Mutating a minibinder against a probable nicotinate-nucleotide pyrophosphorylase

The target is a probable nicotinate-nucleotide pyrophosphorylase [carboxylating] from the PVC group.

Target sequence: MFNTSAINRKLYNNIILQALKEDRVHKDITSQTLISPKHRSIARVIIKEPAVVCGITVAKDIVHRIDPKLSFRTILQDGKRVKAGATIAIIKGKTRSLLAAERTLLNFLGFMSGIATQTQTFVQQAKGTKAKIYDTRKTTPALRLFEKYAVTCGGGMNHRFDLYDEVLIKDNHVACMNGHLALDEMVRLFHKSTKKRIIVEVDTIKQFQIVLKECPDVILLDNMTLSQMRKAVSIRNRAKLKKYPQLEASGGVHLSRVKAIAQTGVERISIGALTHQRQSIDVSLEIKDDHET

Starting binder sequence: SELEELRVQTLEAMAETREEYRQLERDYAAFRAEVEEAGPDGGEAAAEAAEQERRFRGQFKLLRLQGRFLQYALRAVLEMMAS

A model of the two together, with the target as the first chain:
Amino acid sequence: MFNTSAINRKLYNNIILQALKEDRVHKDITSQTLISPKHRSIARVIIKEPAVVCGITVAKDIVHRIDPKLSFRTILQDGKRVKAGATIAIIKGKTRSLLAAERTLLNFLGFMSGIATQTQTFVQQAKGTKAKIYDTRKTTPALRLFEKYAVTCGGGMNHRFDLYDEVLIKDNHVACMNGHLALDEMVRLFHKSTKKRIIVEVDTIKQFQIVLKECPDVILLDNMTLSQMRKAVSIRNRAKLKKYPQLEASGGVHLSRVKAIAQTGVERISIGALTHQRQSIDVSLEIKDDHET
Amino acid sequence: SELEELRVQTLEAMAETREEYRQLERDYAAFRAEVEEAGPDGGEAAAEAAEQERRFRGQFKLLRLQGRFLQYALRAVLEMMAS
Repeated sequence: MFNTSAINRKLYNNIILQALKEDRVHKDITSQTLISPKHRSIARVIIKEPAVVCGITVAKDIVHRIDPKLSFRTILQDGKRVKAGATIAIIKGKTRSLLAAERTLLNFLGFMSGIATQTQTFVQQAKGTKAKIYDTRKTTPALRLFEKYAVTCGGGMNHRFDLYDEVLIKDNHVACMNGHLALDEMVRLFHKSTKKRIIVEVDTIKQFQIVLKECPDVILLDNMTLSQMRKAVSIRNRAKLKKYPQLEASGGVHLSRVKAIAQTGVERISIGALTHQRQSIDVSLEIKDDHET
Repeated sequence: SELEELRVQTLEAMAETREEYRQLERDYAAFRAEVEEAGPDGGEAAAEAAEQERRFRGQFKLLRLQGRFLQYALRAVLEMMAS
């Protein structure tokens, strides 16, 4: 996420500014009415339920954009699993500044921690196997930098999303060739023309056997049954190959199937349904007078 | 251009988020109907229903935040295109 291009840095900055602009009007009115400009507070950022922390870096940035004199101390880093009631940060300074930041920082923490926590539930189902949980290439484009970071906080892997760095052969490509090139011929063509990773999607064991001989880097097993996945793993492991492709389970992968899929021996499980059971994590800001003089 | 592509994809993501929200509303209505059909009951079933209710609330909140963040993203992309 934060090792990003110039376009992504501009997008990040502008999204934060839009969030701050929308939120400030209501808080300024209330704070100006009720809170002295000199009043100072100590605030604890508290996660109210079991979760994986994600978004502390964004919260710190939000706080300092509102008032760079606010003290922000991280207690628990992004990626840490926490119990309900955990304090993850302490923020000190002008009460008006704390209140102005509150909704925006909590919204980003709740959103990002929700994605990270969901990701970890999938990762836990694959524990004890060699399978890694991957996001899909279908991401929310403008929010991708937040989402991909949250997936890594939860212990998941990002697909290499550089179309420039990977070749992906799908049934749409086969259909467009109208019988002129079979899947194995396409793999051979790309081996000759590029050094990039070659990923091939297959729907059947017959297709799998055909492309396996061509040694692509990854073979995606699209919407296969557990029996089919086990068979593909067995065939790959018994084959005499120069290079052994990784096998990836894809399509229709929901939480209840992850453990069984991981136990088939595939190395990768891509989850398109990470959005269906995501929840915003309940995060609060507990504010107390700063009595220390 | 990369920004034009991002604008189109952001609009598509907004539409998808709205449809996900509508699907969640249908799922919640089905859940409520199931709870009502079962009638009043003892502690374990009530506790399970309360837990599921809390999960729905968290899911609704996440989709609302996603929609809000997508609006911010659309404005951000449009401003970048104008500069």

All structures and effects described here are computed predictions, and none has been checked by experiment.

The first variant mutates the binder with p.Leu6Val, p.Leu62Asp, p.Phe69Tyr and p.Arg75Thr, and predicted affinity drops sharply. No reliable complex emerges. In the starting design, Leu6 rests on target Pro141, Leu62 on target residues Arg278 to Ser280, and Arg75 on target Gln18. Phe69 fills a largely nonpolar patch formed by the target's Asn107, Phe108, Phe111 and Leu143. Burying a carboxylate at 62 or a hydroxyl at 69 could be costly, though the effects cannot be separated.

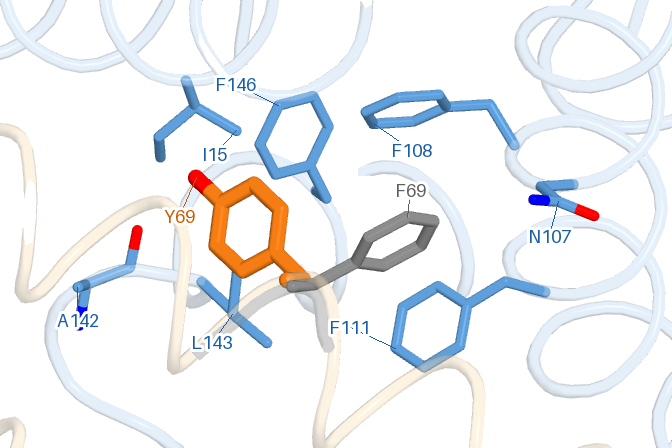
The p.Phe69Tyr site near target Phe108, Phe111 and Leu143, overlaid on the earlier pose, with the old side chain gray, the new one orange and target residues blue. Only one of the repeated predictions is pictured each time, with dashes for its possible hydrogen bonds; only those that persist from model to model count as bonds in the text.

With p.Gly58Val and p.Tyr72Phe, the variant is predicted to bind far less strongly than the starting design. Its placement is uncertain. Gly58 originally makes a backbone hydrogen bond with target Ser280, which a β-branched valine might disturb. Tyr72 lies along target Ile15, Gln18 and Ala19 and hydrogen-bonds to Glu22, a bond phenylalanine cannot make.

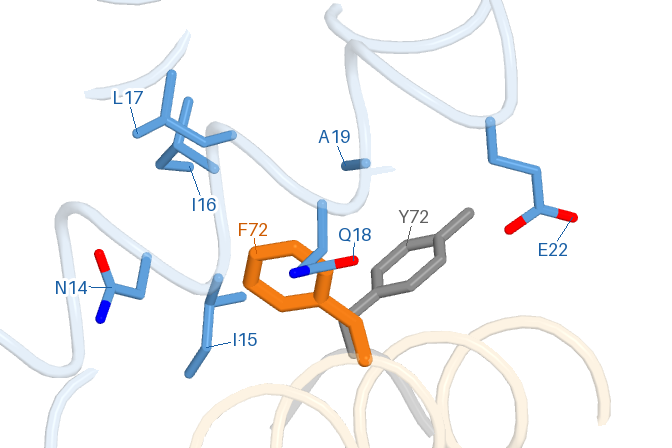
The p.Tyr72Phe site beside target Ile15, Gln18 and Glu22, overlaid on the earlier pose.

Together, p.Gln66Met and p.Glu79Met likely disfavor complex formation heavily. The model cannot settle on a binding mode. Both mutations replace a hydrogen-bonding side chain with a nonpolar one: Gln66 pairs with target Arg278, and Glu79 with target Gln18. Either loss may matter.

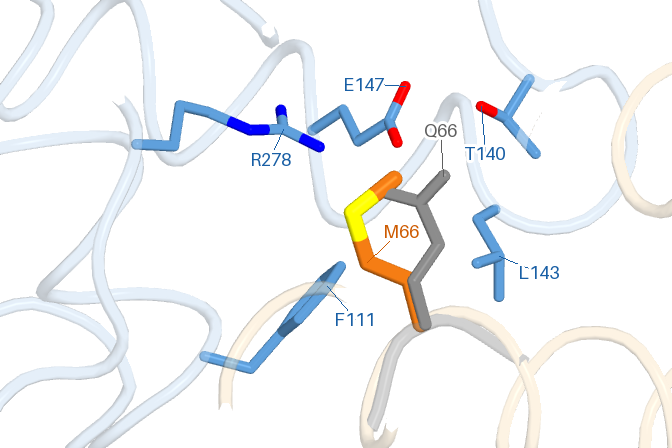
The p.Gln66Met site near target Phe111, Leu143 and Arg278, overlaid on the earlier pose.

The variant carrying p.Gln59Leu, p.Lys61Glu, p.Gln66His and p.Ala73Gln shows greatly reduced binding in the prediction. There is no trustworthy pose to inspect. Originally Gln59 only grazes the target loop at Gln277 to Gln279, Lys61 leans on target Ser280, and Gln66 bonds to target Arg278. Ala73 sits against target Ile15, where a longer, polar glutamine may fit poorly.

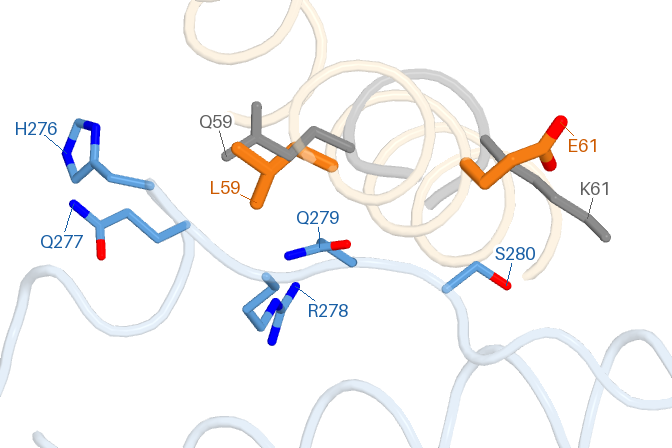
The p.Gln59Leu and p.Lys61Glu sites along target His276 to Ser280, overlaid on the earlier pose.

Predicted affinity for the p.Arg55Met, p.Phe69Tyr, p.Glu79Lys and p.Met80Thr variant goes down steeply. Again the binder has no dependable position. The mutations alter Arg55 against target Gln279, reverse the charge facing target Gln18, and shorten the side chain covering target Lys10 and Leu11. Tyrosine at 69 has now appeared in two heavy losses, which is suggestive, although it is never tested alone.

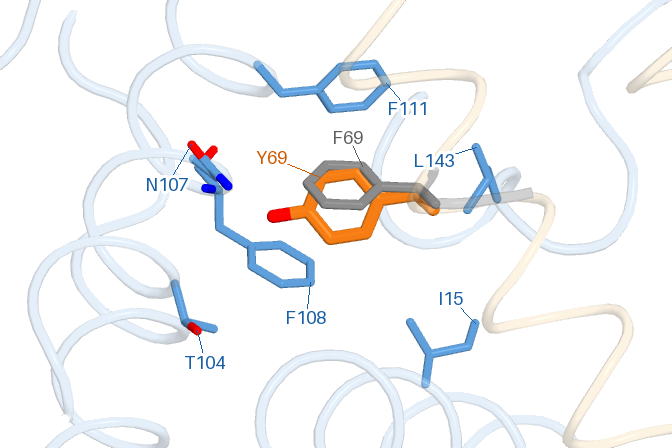
The p.Phe69Tyr site among target Asn107, Phe108, Phe111 and Leu143, overlaid on the earlier pose.

Combining p.Glu20Lys with p.Gly58Tyr gives a variant expected to bind much more weakly than the starting design. Lys20 gains a hydrogen bond to target His276, where Glu20 had no lasting contact. Tyr58, however, loses the backbone bond to target Ser280 and only brushes Gln279. I suspect the ring keeps the helix from seating against this loop.

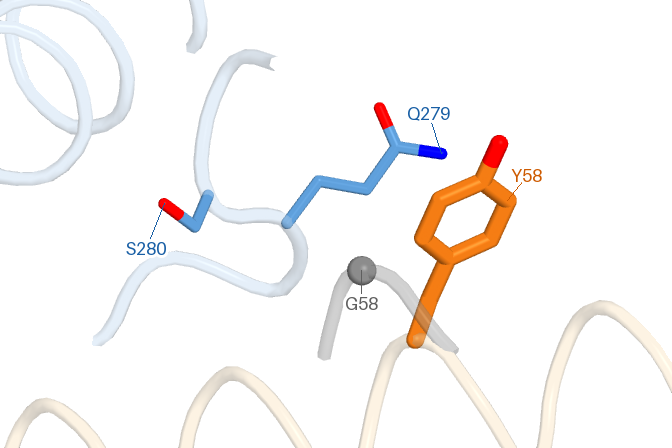
The p.Gly58Tyr mutation beside target Gln279 and Ser280.

The set p.Glu2Asp, p.Glu20Tyr, p.Arg55Leu and p.Leu65Val likely disfavors complex formation. Asp2 scarcely reaches target Ile7, Tyr20 finds no steady partner, and Leu55 lets go of target Gln279. Val65 keeps target Phe111 but loses Asn107. Binder Arg68 now meets that asparagine, and Tyr72 bonds to target Asp23, apparently without making up for the shorter side chains.

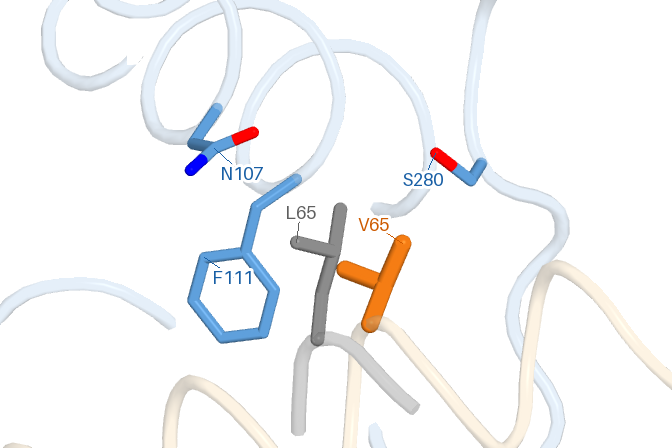
The p.Leu65Val mutation near target Asn107, Phe111 and Ser280.

The variant with p.Arg55Trp, p.Phe69Glu, p.Ala73Ser and p.Ala76Arg shows a large fall in modelled binding. No convincing complex forms. Glutamate at 69 would put a charge among target Phe108, Phe111 and Leu143, an obvious suspect. The other mutations add bulk near target Gln279 and Asn14 and polarity near Ile15, so they may contribute. The starting design remains the best so far.

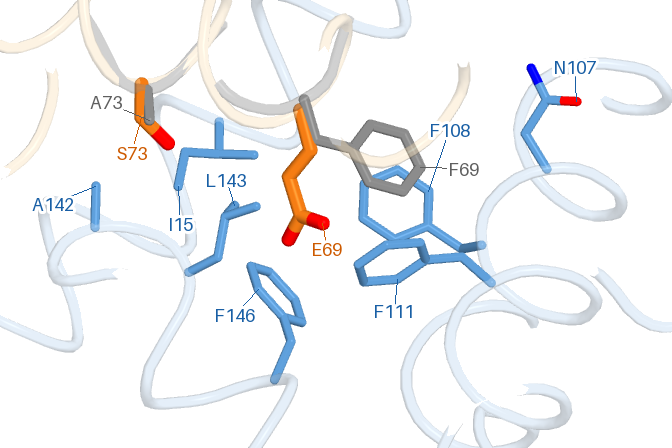
The p.Phe69Glu and p.Ala73Ser sites near target Ile15, Phe108 and Leu143, overlaid on the earlier pose.

For p.Glu16Arg with p.Phe69Ile, predicted affinity goes up. Neither residue at 16 has a stable target contact. Ile69 gives up target Asn107, keeps Phe108, Phe111 and Leu143, and adds Ile15, Ala142 and Phe146, so the patch appears to accept an aliphatic side chain too. Binder Arg68 forms salt bridges with target Glu22 and Asp23. Gln66 trades its bond to target Arg278 for contact with Leu143, suggesting that bond is dispensable, while Gln9 and Leu70 release target Pro141 and Thr140. Both mutations are carried forward.

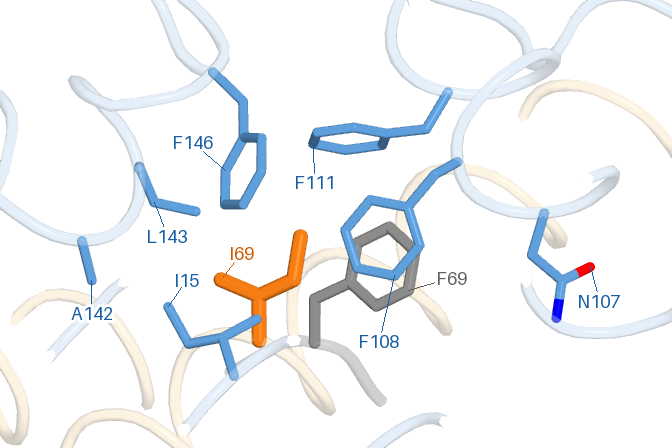
The p.Phe69Ile mutation among target Ile15, Phe108, Phe111, Leu143 and Phe146.

Adding p.Glu12Gln, p.Gly58Lys, p.Leu62Phe and p.Ile69Phe yields a variant predicted to bind more strongly than the best design so far. Lys58 preserves the backbone bond to target Ser280 and adds a salt bridge to Glu49 and a hydrogen bond to Gln279. Evidently there is room at 58 for a flexible side chain with polar partners. Phe62 keeps the leucine's contacts, including target Phe111, and extends to Ile115. Gln12 stays clear of the target, Phe69 resumes its original contacts, and Arg68 loses its bridge to target Glu22. Positions 58 and 62 plausibly drive the gain, but neither is isolated. This becomes the best design so far.

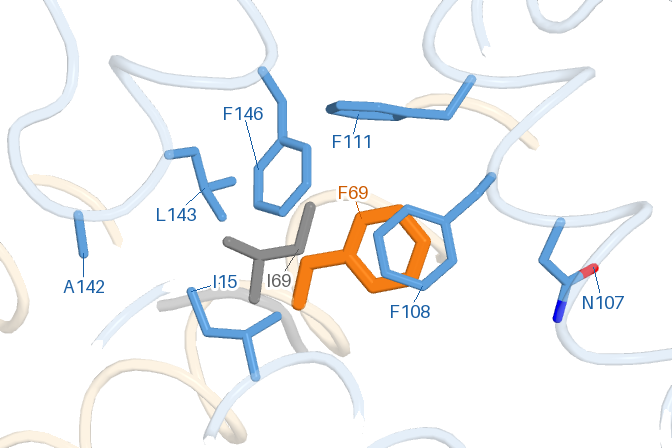
The p.Ile69Phe mutation among target Asn107, Phe108, Phe111 and Leu143.

The pair p.Glu2Lys and p.Arg55Asp likely leaves complex formation about the same. Lys2 drifts off target Ile7, while Asp55 stays against target Gln279 and hydrogen-bonds to it. That amide can partner either charge, which may explain the tolerance. Neither mutation is kept.

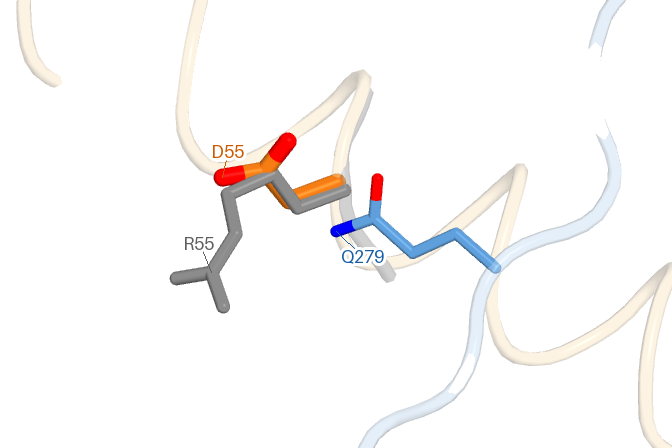
The p.Arg55Asp mutation beside target Gln279.

The p.Leu6Phe, p.Arg55Leu, p.Ala73Trp and p.Arg75His variant shows much poorer computed binding than the best design so far. Trp73 reaches beyond target Ile15 to Leu11, Pro141, Ala142 and Leu145, and Phe6 exchanges target Ala142 for Leu11. Yet binder Phe69 loses target Leu143, as though the added bulk wedges the surfaces apart. His75 also forfeits the arginine's salt bridge to target Glu22, although Arg68 picks one up, and Leu55 hardly reaches target Gln279.

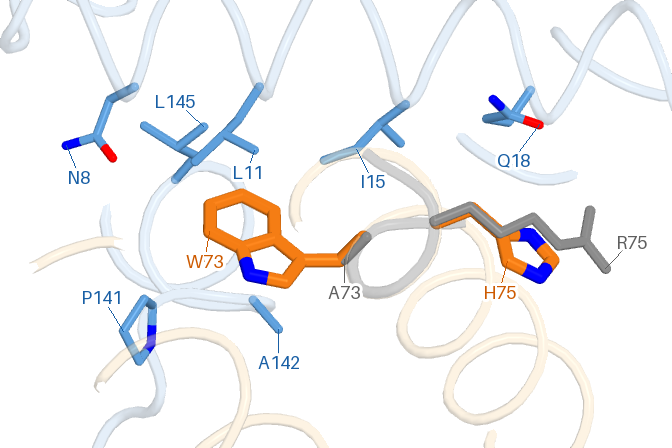
The p.Ala73Trp and p.Arg75His mutations near target Leu11, Ile15, Gln18 and Pro141.

With p.Glu2Ala, p.Phe62Met, p.Ala76Pro and p.Met80Leu, predicted affinity goes down. Ala2 leaves target Ile7, and Leu80 retains target Lys10 but not Leu11. Met62 keeps the ring's partners and adds target Gly114, while Pro76 still touches target Asn14. These modest shifts do not clearly explain the loss, though proline may strain the helix.

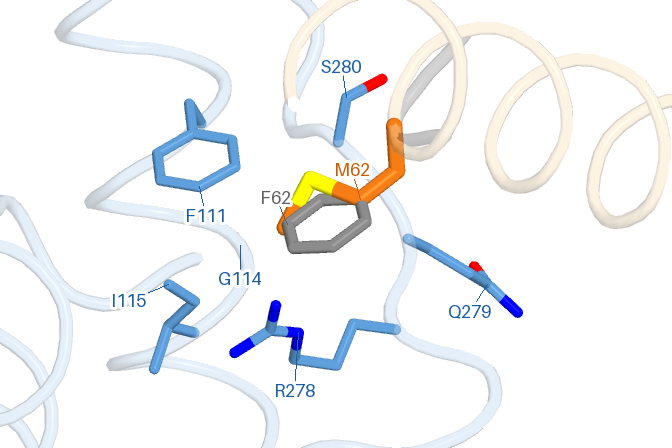
The p.Phe62Met mutation near target Phe111, Ile115 and Arg278 to Ser280.

The variant bearing p.Leu6Arg, p.Leu65Arg, p.Phe69Gly and p.Leu70Phe is expected to bind far less strongly than the best design so far. It cannot be placed with confidence. Arginines replace the leucines facing target Pro141 and Phe111, glycine empties the Phe69 site, and a ring replaces the leucine against target Leu143. Much of the hydrophobic fit is presumably lost at once.

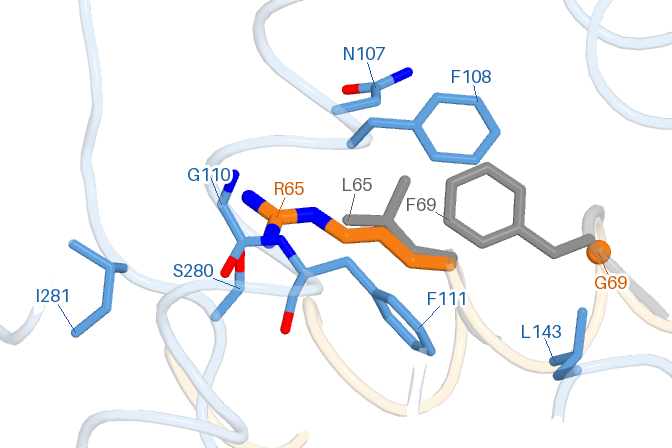
The p.Leu65Arg and p.Phe69Gly sites near target Asn107, Phe108 and Phe111, overlaid on the earlier pose.

Introducing p.Ala13Glu and p.Leu70Met likely has little effect on complex formation. Met70 covers target Leu143 as leucine does, a conservative nonpolar exchange. Residue 13 shifts from target Thr140 to Pro141, which binder Gln9 releases, so contacts seem merely to be traded. These mutations are not kept.

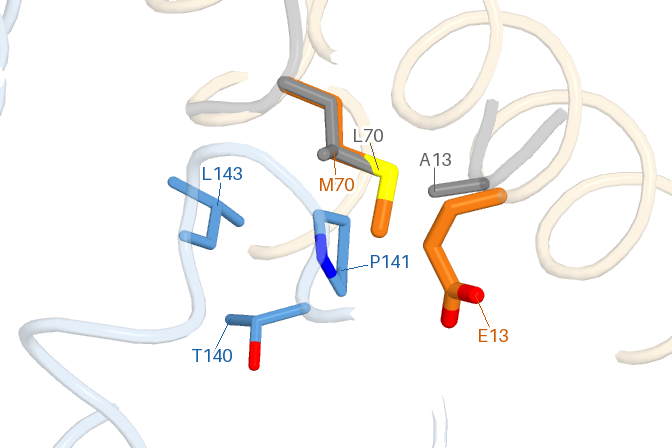
The p.Leu70Met and p.Ala13Glu mutations near target Thr140, Pro141 and Leu143.

The best design overall carries p.Glu12Gln, p.Glu16Arg, p.Gly58Lys and p.Leu62Phe, with Phe69 restored. It has a confidently modelled interface and is predicted to bind better than the starting design.

Final binder sequence: SELEELRVQTLQAMARTREEYRQLERDYAAFRAEVEEAGPDGGEAAAEAAEQERRFRKQFKFLRLQGRFLQYALRAVLEMMAS

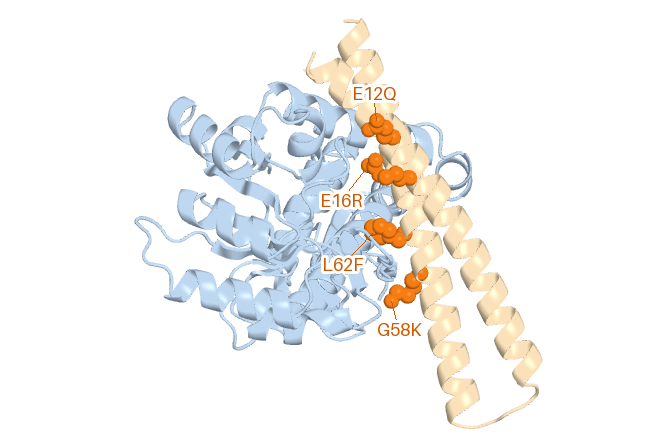
The final complex, with the target pale blue, the binder pale orange and side chains that differ from the start as orange spheres.

The predictions favor a binder whose second helix lays a nonpolar stripe across target Phe108, Phe111, Ile115 and Leu143. That means phenylalanine at 62, leucine at 65, phenylalanine or isoleucine at 69, and leucine or methionine at 70. Farther along, the favored design keeps Tyr72 and small alanines at 73 and 76 against the target helix bearing Asn14 and Ile15, with Met80 covering target Leu11. On the binder's first helix, Leu6 covers target Pro141.

Around this stripe, the models favor matched polar groups: Lys58 reaching target Glu49 and Gln279 while its backbone bonds to Ser280, Arg75 pairing with target Glu22, and Glu79 with target Gln18. Position 55 appears to accept either charge. They argue against charge in the stripe, tyrosine or glycine at 69, valine or tyrosine at 58, bulk at 73 and proline at 76. Because every variant combines mutations, these preferences remain inferences.